The binder covered a largely hydrophobic patch of β-strands on an archaeal MoaD/ThiS family protein, together with the adjoining C-terminal tail, which ends in a pair of glycines. The binder was an antibody Fv. In the starting design, CDR-H2 lay against the strands, CDR-H3 ran alongside the tail, and the light chain met the tail's tip.

Target sequence: MKYIINGTKNDTKKSIKFNGTAKELLEKLGLNEQIVIIKRNGEIITELDKISDKDTVEIQKVILGG

Starting design: VH: EVQLVESGGGVVQPGGSLRLSCVASGFTIRDYVINWVRQAPGKGLEWVAFVLLAMDVTYYAESVRGRFTISRDDSKNTVFLQMDSLRPEDTAIYYCAKAGKAEDGTYSLNNLDHWGQGTLVTVSS VL: QSALTQPASVSGSPGQSITISCTGTSSDVRYFDYVSWYRQHPGEAPKAIIFDVSKRPSGISNRFSGSKFGNTASLTISGLQAEDEADYYCAAYGSGFIMLFGGGTKVTVL

Computed backbone of the complex, before any changes:
Amino acid sequence: MKYIINGTKNDTKKSIKFNGTAKELLEKLGLNEQIVIIKRNGEIITELDKISDKDTVEIQKVILGG
Amino acid sequence: EVQLVESGGGVVQPGGSLRLSCVASGFTIRDYVINWVRQAPGKGLEWVAFVLLAMDVTYYAESVRGRFTISRDDSKNTVFLQMDSLRPEDTAIYYCAKAGKAEDGTYSLNNLDHWGQGTLVTVSS
Amino acid sequence: QSALTQPASVSGSPGQSITISCTGTSSDVRYFDYVSWYRQHPGEAPKAIIFDVSKRPSGISNRFSGSKFGNTASLTISGLQAEDEADYYCAAYGSGFIMLFGGGTKVTVL
Repeated sequence: MKYIINGTKNDTKKSIKFNGTAKELLEKLGLNEQIVIIKRNGEIITELDKISDKDTVEIQKVILGG
Repeated sequence: EVQLVESGGGVVQPGGSLRLSCVASGFTIRDYVINWVRQAPGKGLEWVAFVLLAMDVTYYAESVRGRFTISRDDSKNTVFLQMDSLRPEDTAIYYCAKAGKAEDGTYSLNNLDHWGQGTLVTVSS
Repeated sequence: QSALTQPASVSGSPGQSITISCTGTSSDVRYFDYVSWYRQHPGEAPKAIIFDVSKRPSGISNRFSGSKFGNTASLTISGLQAEDEADYYCAAYGSGFIMLFGGGTKVTVL
């Protein structure tokens, strides 16, 4: 699975072997306490949606306050 | 000075279309989340949509999903709201609003800290 | 029905304090630690008064304060003045990053 996390120092494409929910992916990446918007193959998904090892994932960190 | 100016409102018949513009100055729209919020005459505020332009992400209220579409022209620092299949219940003042941003530059979805003065959309036969 | 419930109106005399409540359900309001408040004078656009429950944007008087207990947020206006007469809306996020507004509270200065 190819992915990028926007809003970090190194917004470079990465790769990891993964199959599971988006929530499980966020836990694996250490982002489980972050508020994020996730695109899978160009489409917005929720934390309950499944991600396969063939997917391309873009993760954007956001906040709800200022 | 941060400013947002809405335009493109008017009177249309049910089933018609309008395109609203939100021209921003004093900031770059790509650096912030932009929201559309509407207010029917004599009623409260209703969130319509937001866009995070840097990620090409849009979210819509269920009441408008499939009928309204956000687009942009970065060279004009402008966000558009294309409104199709308009209904009488879409009659409202439409505001665009800028969300805040964290000190470290992280995008905020909240704290609508600057609002335009709105543009009136009337849908009636 | 709004997922955020506010009283329709609140009134007070000049110099008094008033409090406006905003109550959400856990199923409809996901991120209640980020409640914001907006003031709207007649014929004008809304203006942010409070964000993140209790923080004031730059230029907002310290007469405005916010708090939260459980699923109820509160906006308090102390030293009530004629210019405080307006409509006040709370806002919070539901699931799927849907922004929710309360129904609004009309503040009357007697």

All structures and binding effects described here were computed, and none was measured. Binder residues carry the prefix H: or L: for the heavy or light chain, and target residues carry none. Numbering is sequential along each chain. Each step was made on the parent sequence, meaning the best design up to that point.

## Step 1: L:Tyr93Phe

The binder with L:Tyr93Phe was predicted to roughly match the parent sequence, which was retained. Either aromatic ring at this CDR-L3 position rested against Leu64 in the target's tail, suggesting that the tyrosine hydroxyl contributed little.

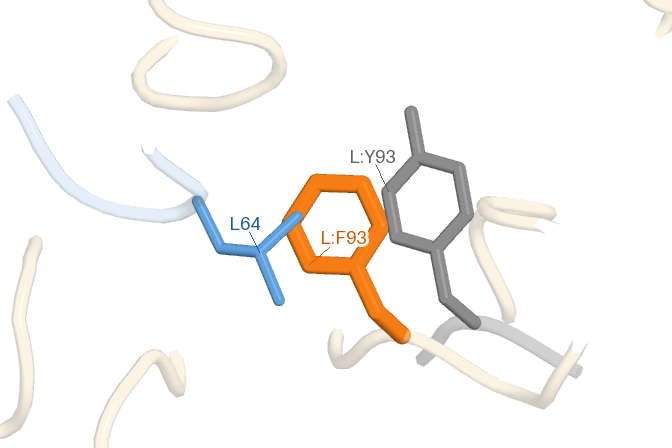
L:Tyr93Phe beside Leu64, with the old side chain in gray, the new one in orange and the target in blue. The close-ups each come from a single predicted structure, whose polar contacts are dashed; only those that persist from model to model count as bonds in the text.

## Step 2: L:Asp52Gly

With L:Asp52Gly, predicted binding improved, and the mutation entered the parent sequence. The CDR-L2 aspartate had contacted Gly65 and hydrogen-bonded to the Gly66 backbone, whereas glycine only grazed Gly65. Elsewhere, L:Phe97 reached Val62, and H:Ser108 lost its hydrogen bond to the Gly65 backbone. Since Gly66 ends the target chain, removing a negative charge near its terminal carboxylate may have outweighed the lost bonds.

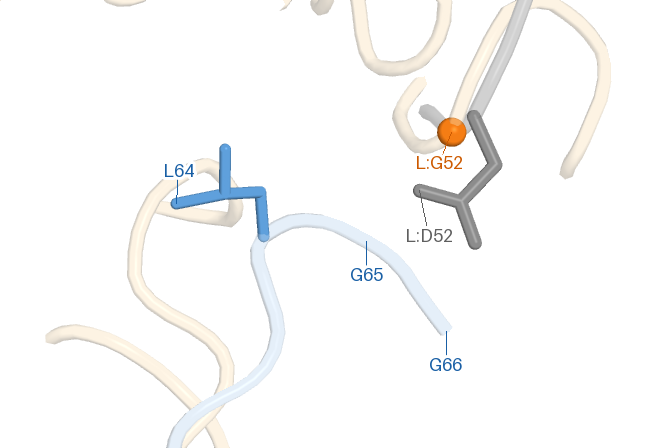
L:Asp52Gly with target residues Leu64, Gly65 and Gly66.

## Step 3: H:Tyr107Pro

The binder bearing H:Tyr107Pro outperformed the parent sequence in the predictions and replaced it. This CDR-H3 position kept its contact with Gln60 and its main-chain hydrogen bond with Ile63, but no longer met Val62. New contacts joined H:Leu52 to Gln60, H:Met55 to Ile59 and H:Thr106 to Lys61, while L:Phe97 left Val36 and Val62. Proline restricts backbone rotation and may have held the loop in a shape suited to pairing with the tail.

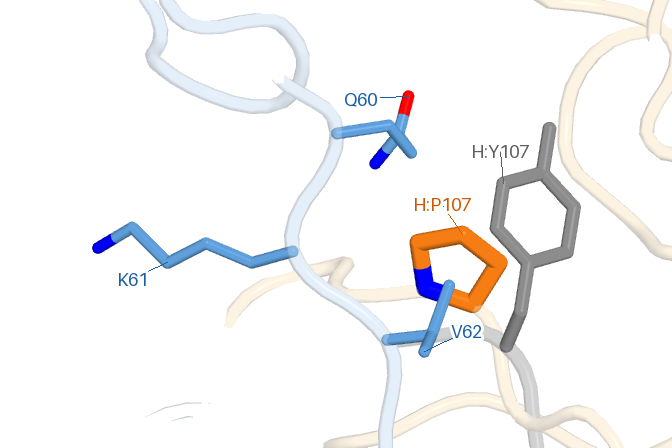
H:Tyr107Pro with target residues Gln60, Lys61 and Val62.

## Step 4: H:Asn111Tyr

The binder with H:Asn111Tyr was predicted to underperform the parent sequence and was set aside. The CDR-H3 asparagine had scarcely reached Gly66. Tyrosine lay against Gly65 and Gly66, and H:Ser108 regained its bond to Gly65, but L:Tyr34 lost contact with that glycine. The added ring may have competed with the light chain for space around the tail's tip.

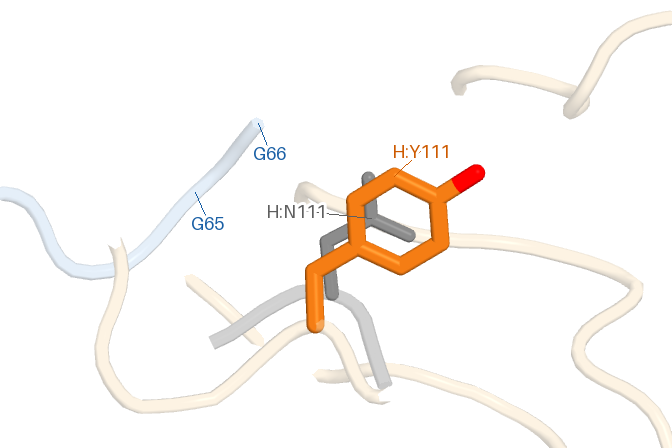
H:Asn111Tyr with target residues Gly65 and Gly66.

## Step 5: L:Phe97Leu

With L:Phe97Leu, computed binding was essentially unchanged, and the parent sequence kept phenylalanine. The CDR-L3 ring had touched Ile35 and Ile37, while leucine reached only Ile37. A smaller hydrophobic side chain apparently sufficed on this part of the sheet.

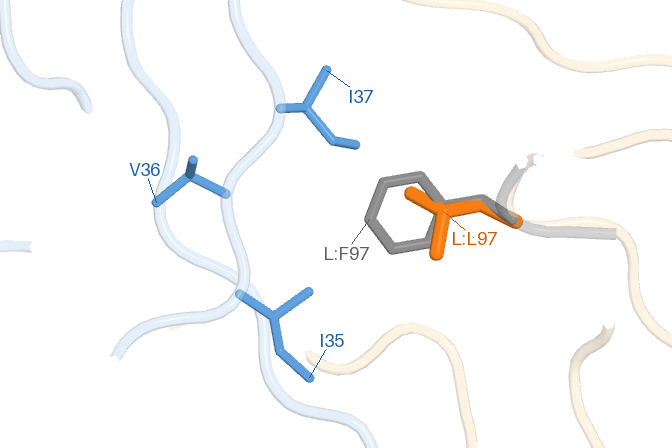
L:Phe97Leu with target residues Ile35, Val36 and Ile37.

## Step 6: H:Val57Thr

The binder bearing H:Val57Thr underperformed the parent sequence in the predictions and was not kept. In CDR-H2, valine had nestled against Ile37, Lys39 and Ile44. Threonine added a hydrogen bond to Lys39 but lost Ile37. Because these side chains are similar in shape, the likely cost was placing a hydroxyl on a mostly nonpolar surface.

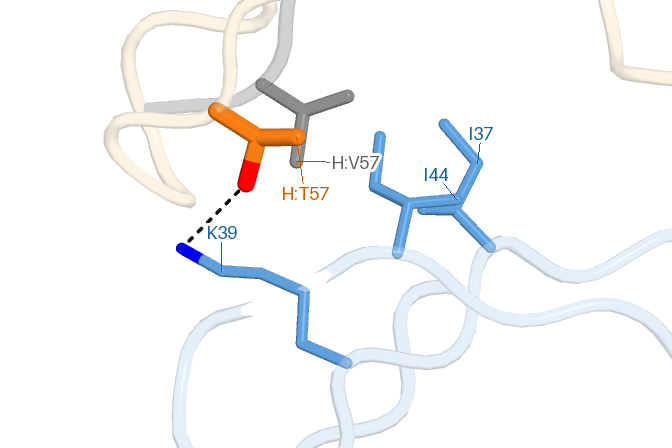
H:Val57Thr with target residues Ile37, Lys39 and Ile44.

## Step 7: H:Met55Val

With H:Met55Val, predicted binding weakened relative to the parent sequence, so methionine stayed. Its flexible side chain had stretched from CDR-H2 across Ile37, Lys39, Glu58, Ile59 and Gln60. Valine kept the backbone hydrogen bond to Lys39 but packed only against Glu58 and Gln60, and neighbouring H:Asp56 lost its own backbone bond to Lys39. A short, branched residue seemed unable to span these strands.

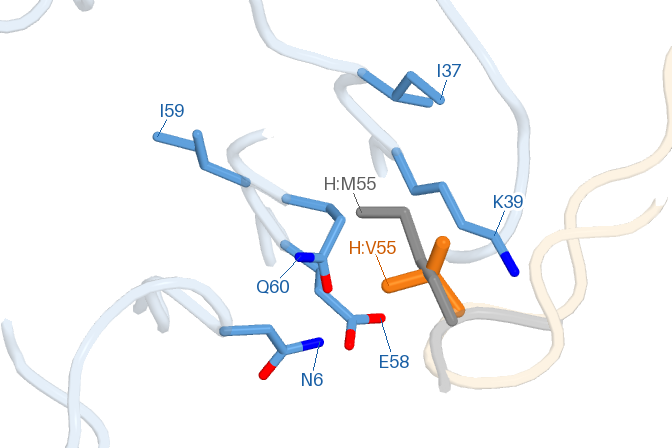
H:Met55Val with target residues including Ile37, Lys39, Glu58, Ile59 and Gln60.

## Step 8: H:Leu109Phe

The binder bearing H:Leu109Phe fell below the parent sequence in predicted binding and was discarded. Phenylalanine preserved this CDR-H3 position's contacts with Val62 and Leu64 and its main-chain bond with Ile63. It also reached Ile37, and L:Phe97 gained Val62 and Leu64. However, H:Val57 lost Lys39, H:Thr106 lost Ile63, and H:Ser108 lost a hydrogen bond to the Ile63 backbone. The larger ring may have disturbed the fit of its neighbours.

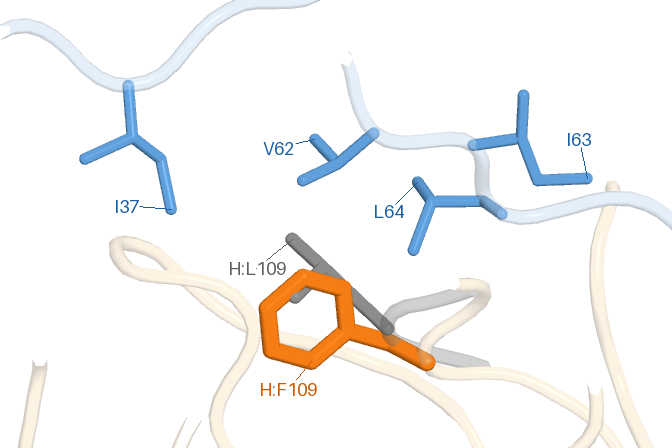
H:Leu109Phe with target residues Ile37, Val62, Ile63 and Leu64.

## Step 9: H:Ser108His

The binder with H:Ser108His was predicted to outbind the parent sequence and was carried forward. The CDR-H3 serine had touched Ile63 and hydrogen-bonded to its backbone. Histidine still touched Ile63 but extended to Gly65, bonding to that backbone instead. L:Lys55 also gained packing and a hydrogen bond with the Gly66 backbone. A better hold on the end of the tail plausibly outweighed the separation of H:Asn110 from Leu64 and of H:Met55 from Ile59.

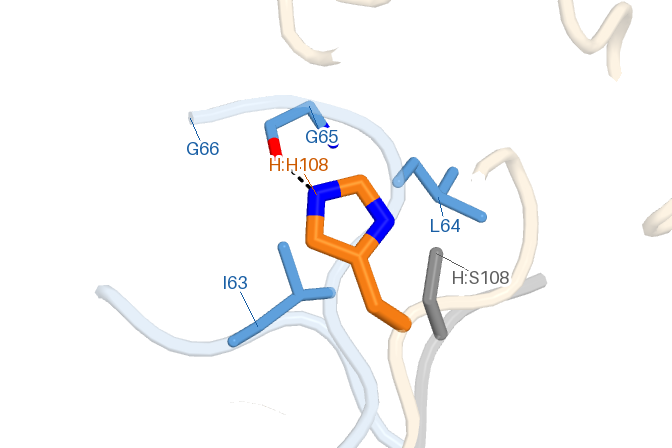
H:Ser108His with target residues Ile63 through Gly66.

## Step 10: L:Tyr93Ile

With L:Tyr93Ile, modelled binding weakened, and the parent sequence stood. Isoleucine contacted Leu64 as tyrosine had, but H:His108 lost its packing and hydrogen bond with Gly65, and L:Lys55 no longer rested on Gly66. H:Met55 gained Ile38 and Ile59, and H:Asn110 formed a main-chain bond with Leu64. In this background, the cost may have arisen indirectly, from a loosened tail tip.

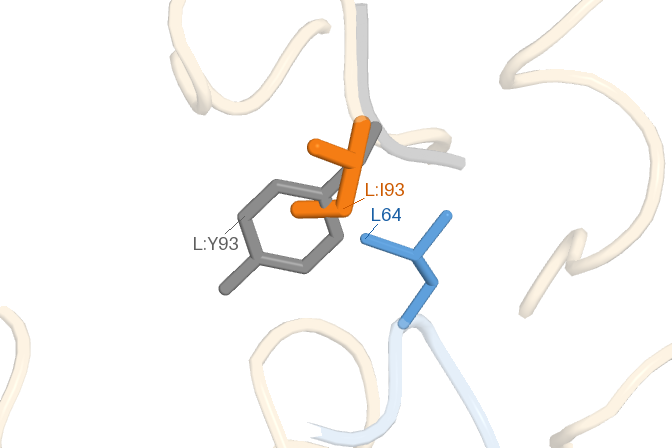
L:Tyr93Ile with target residue Leu64.

## Step 11: H:Thr58Val

The binder bearing H:Thr58Val performed much like the parent sequence in the predictions and was not adopted. Both residues at this CDR-H2 position merely brushed Ile44, so exchanging a hydroxyl for a methyl group probably changed little at the interface.

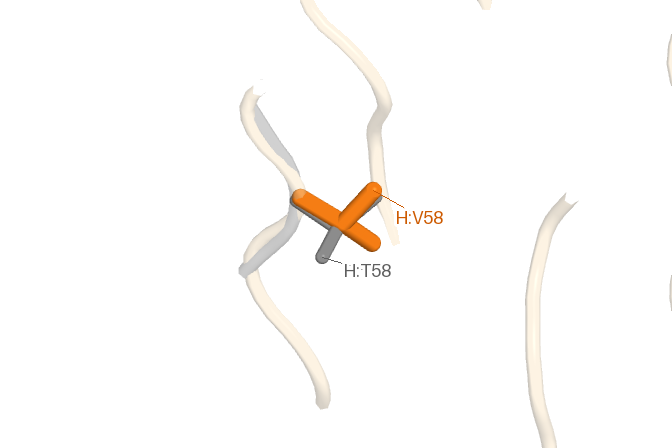
H:Thr58Val, with no target residue near enough to be drawn.

## Step 12: H:Pro107Leu

The binder with H:Pro107Leu was predicted to underperform the parent sequence, and proline remained. Leucine preserved the Gln60 contact and the main-chain bond with Ile63, and added one with Lys61. H:Asn110 regained contact with Leu64, while H:His108 stopped packing against Gly65. The result was consistent with proline's backbone constraint being worth more than an additional hydrogen bond.

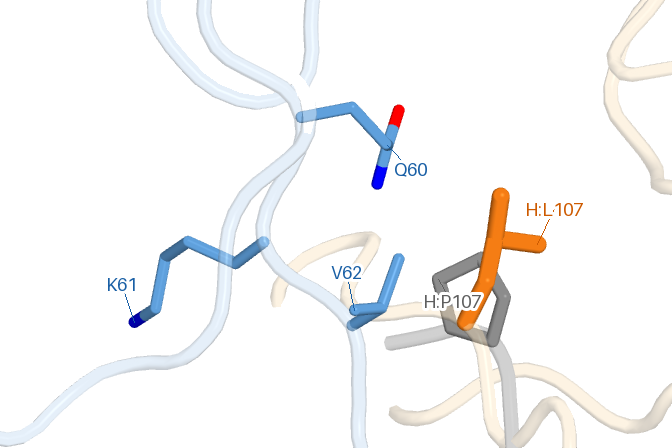
H:Pro107Leu with target residues Gln60, Lys61 and Val62.

## Step 13: H:Thr106Val

With H:Thr106Val, computed binding weakened relative to the parent sequence, and the mutation was dropped. Both CDR-H3 side chains lay along Lys61, Val62 and Ile63, so the local contacts did not explain the difference. Farther away, H:Met55 gained Ile38, but H:His108 released Gly65 and L:Lys55 lost its packing against Gly66. The threonine hydroxyl may have helped to position the loop.

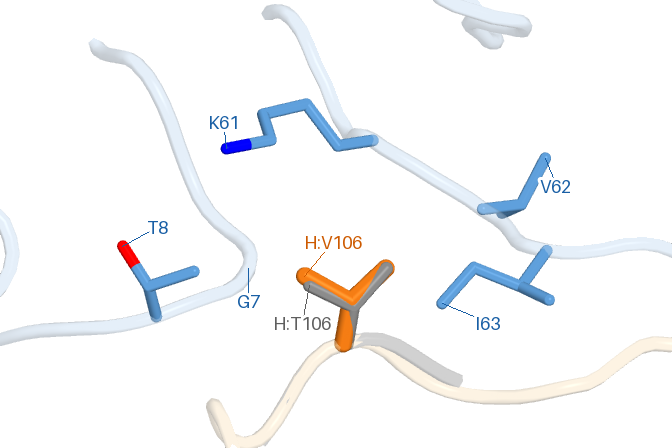
H:Thr106Val with target residues Gly7, Thr8, Lys61, Val62 and Ile63.

## Step 14: H:Val57Asn

The binder bearing H:Val57Asn underperformed the parent sequence by a wide margin in the predictions and was rejected. The variant could not be placed reliably on the target, so its contacts could not be compared. As with threonine, a polar group probably suited the surface formed by Ile37, Ile44 and the aliphatic stem of Lys39 less well than valine did.

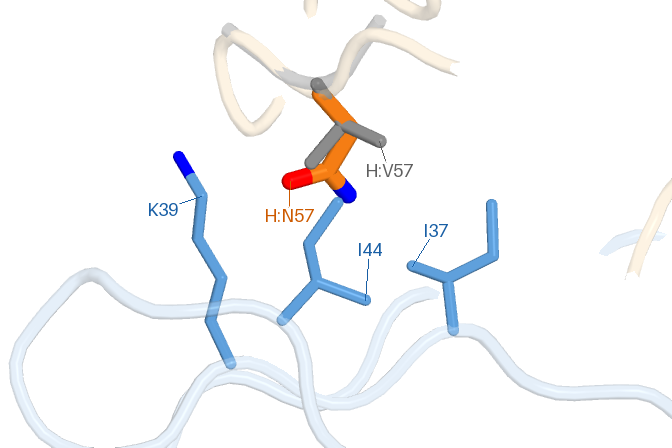
H:Val57Asn with target residues Ile37, Lys39 and Ile44.

## Step 15: H:Thr106Asp, L:Tyr34Val, L:Gly52Thr, L:Lys55Arg

The binder with H:Thr106Asp, L:Tyr34Val, L:Gly52Thr and L:Lys55Arg was predicted to fall far short of the parent sequence and was not kept. H:Asp106 retained Lys61 and Ile63 but lost Val62, while L:Val34 in CDR-L1 still met Leu64 and Gly65. In CDR-L2, L:Thr52 contacted Gly65 and bonded to the Gly66 backbone, much as the original aspartate had. L:Arg55 lost the lysine's hydrogen bond and hardly reached Gly66. Renewed bulk beside the tip may have contributed, but no single mutation could be held responsible.

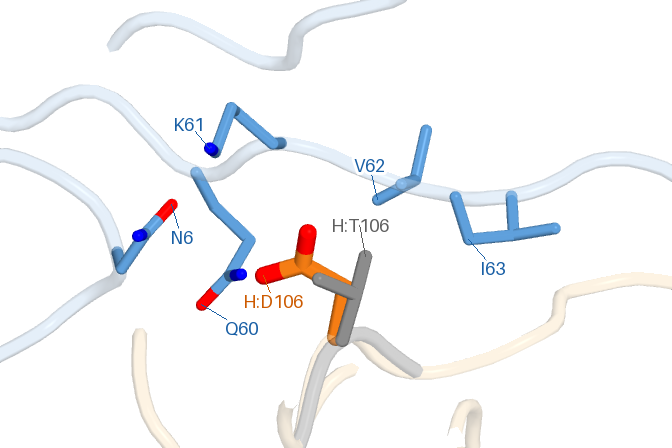
H:Thr106Asp with target residues Asn6 and Gln60 through Ile63.

## Step 16: H:Gly105Arg, H:Asn110Tyr, L:Asp33Tyr, L:Tyr34Phe

With H:Gly105Arg, H:Asn110Tyr, L:Asp33Tyr and L:Tyr34Phe, predicted binding weakened greatly, and the parent sequence was retained. In CDR-H3, H:Arg105 only skimmed Gly7 and Lys9, and H:Tyr110 turned a marginal contact with Leu64 into a closer one. In CDR-L1, neither residue at position 33 engaged the target steadily, and L:Phe34 kept Gly65 but lost Leu64, which L:Phe97 gained. H:His108 shifted from Gly65 to Gly66, losing its hydrogen bond, and L:Lys55 stopped packing against Gly66. This rearrangement at the tip may have been costly, although the mutations' effects could not be separated.

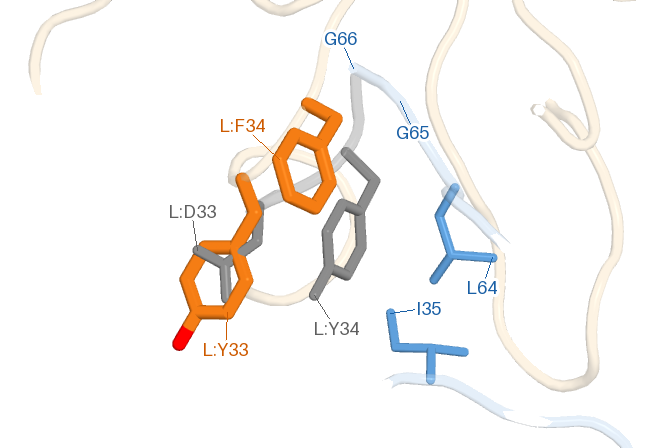
L:Tyr34Phe and L:Asp33Tyr with target residues Ile35, Leu64, Gly65 and Gly66.

## Step 17: H:Pro107Ser

The binder bearing H:Pro107Ser underperformed the parent sequence in the predictions and was set aside. Serine kept the main-chain bond with Ile63 but lost Gln60, although H:Tyr59 gained Ile37 and L:Tyr31 gained Ile35. Tyrosine, leucine and serine had all fared worse than proline, which pointed to backbone restraint more than side-chain size.

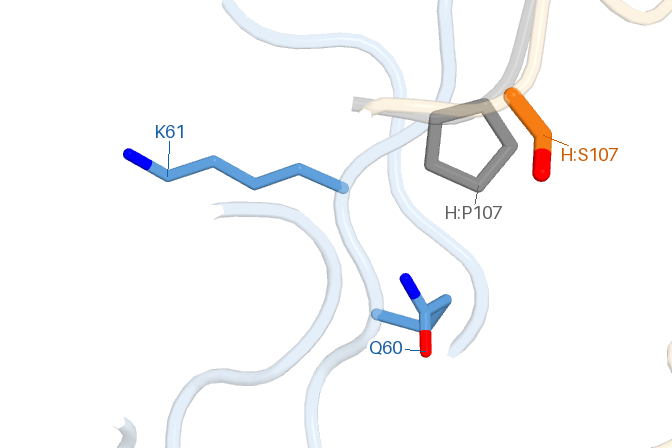
H:Pro107Ser with target residues Gln60 and Lys61.

## Step 18: H:Val57Ala, H:Thr58Val, L:Tyr34Asn, L:Tyr93Ile

The binder with H:Val57Ala, H:Thr58Val, L:Tyr34Asn and L:Tyr93Ile was predicted to outbind the parent sequence, and all four mutations were adopted. H:Ala57 kept Ile44 but gave up Ile37 and Lys39, and H:Val58 remained peripheral. L:Asn34 lost Gly65, while both it and L:Ile93 stayed against Leu64. Meanwhile, H:Phe50 and H:Tyr59 came into contact with Ile37, and L:Phe97 with Leu64.

Smaller side chains may have let these aromatic neighbours settle onto the target, but no mutation could be credited individually. On their own, H:Thr58Val had been neutral and L:Tyr93Ile unfavourable, so either their effects depended on context or the other mutations compensated.

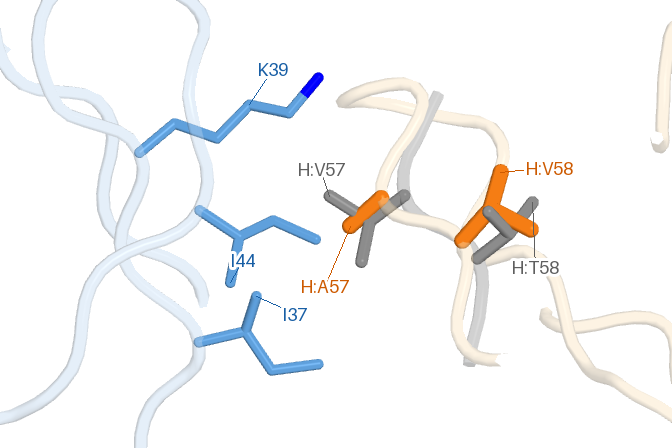
H:Val57Ala and H:Thr58Val with target residues Ile37, Lys39 and Ile44.

## Final design and target preferences

Step 18 gave the best design overall, with a confidently modelled interface and far better predicted binding than the start. It carried H:Val57Ala, H:Thr58Val, H:Tyr107Pro, H:Ser108His, L:Tyr34Asn, L:Asp52Gly and L:Tyr93Ile.

Final design: VH: EVQLVESGGGVVQPGGSLRLSCVASGFTIRDYVINWVRQAPGKGLEWVAFVLLAMDAVYYAESVRGRFTISRDDSKNTVFLQMDSLRPEDTAIYYCAKAGKAEDGTPHLNNLDHWGQGTLVTVSS VL: QSALTQPASVSGSPGQSITISCTGTSSDVRYFDNVSWYRQHPGEAPKAIIFGVSKRPSGISNRFSGSKFGNTASLTISGLQAEDEADYYCAAIGSGFIMLFGGGTKVTVL

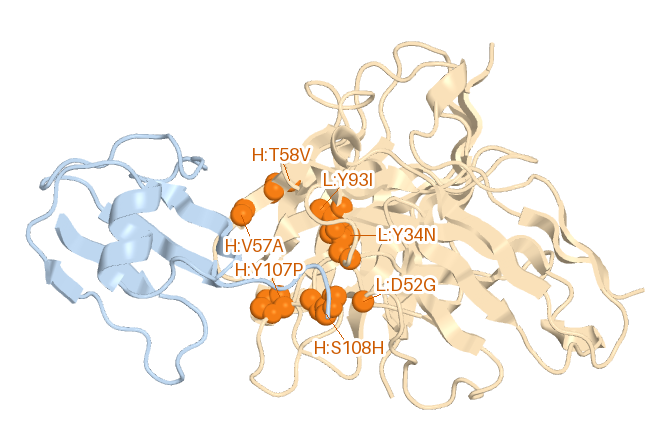
The final complex, with the target in pale blue, the binder in pale orange and the side chains that differ from the start as orange spheres.

Along the target's tail, the predictions favoured a restrained CDR-H3 whose main chain paired with Ile63. The preferred residues were H:Thr106 over valine, H:Pro107 over more flexible alternatives, H:His108 to reach the Gly65 backbone, and H:Leu109 over a larger ring against Val62 and Leu64. At the tip, they favoured the small, uncharged L:Gly52, with L:Lys55 bonding to Gly66. L:Asn34, L:Ile93 and L:Phe97 completed the surroundings of Leu64, although the first two were supported only in combination.

On the strands, the predictions favoured the long, flexible H:Met55 spanning Ile37 to Gln60, backbone hydrogen bonds from CDR-H2 to Lys39, and a small nonpolar residue such as H:Ala57 beside Ile44, with aromatic neighbours covering Ile37. They argued against polar side chains at heavy-chain position 57, a short branched replacement for H:Met55, and an acidic residue or an added aromatic ring beside the terminal glycines, even where such residues offered extra contacts.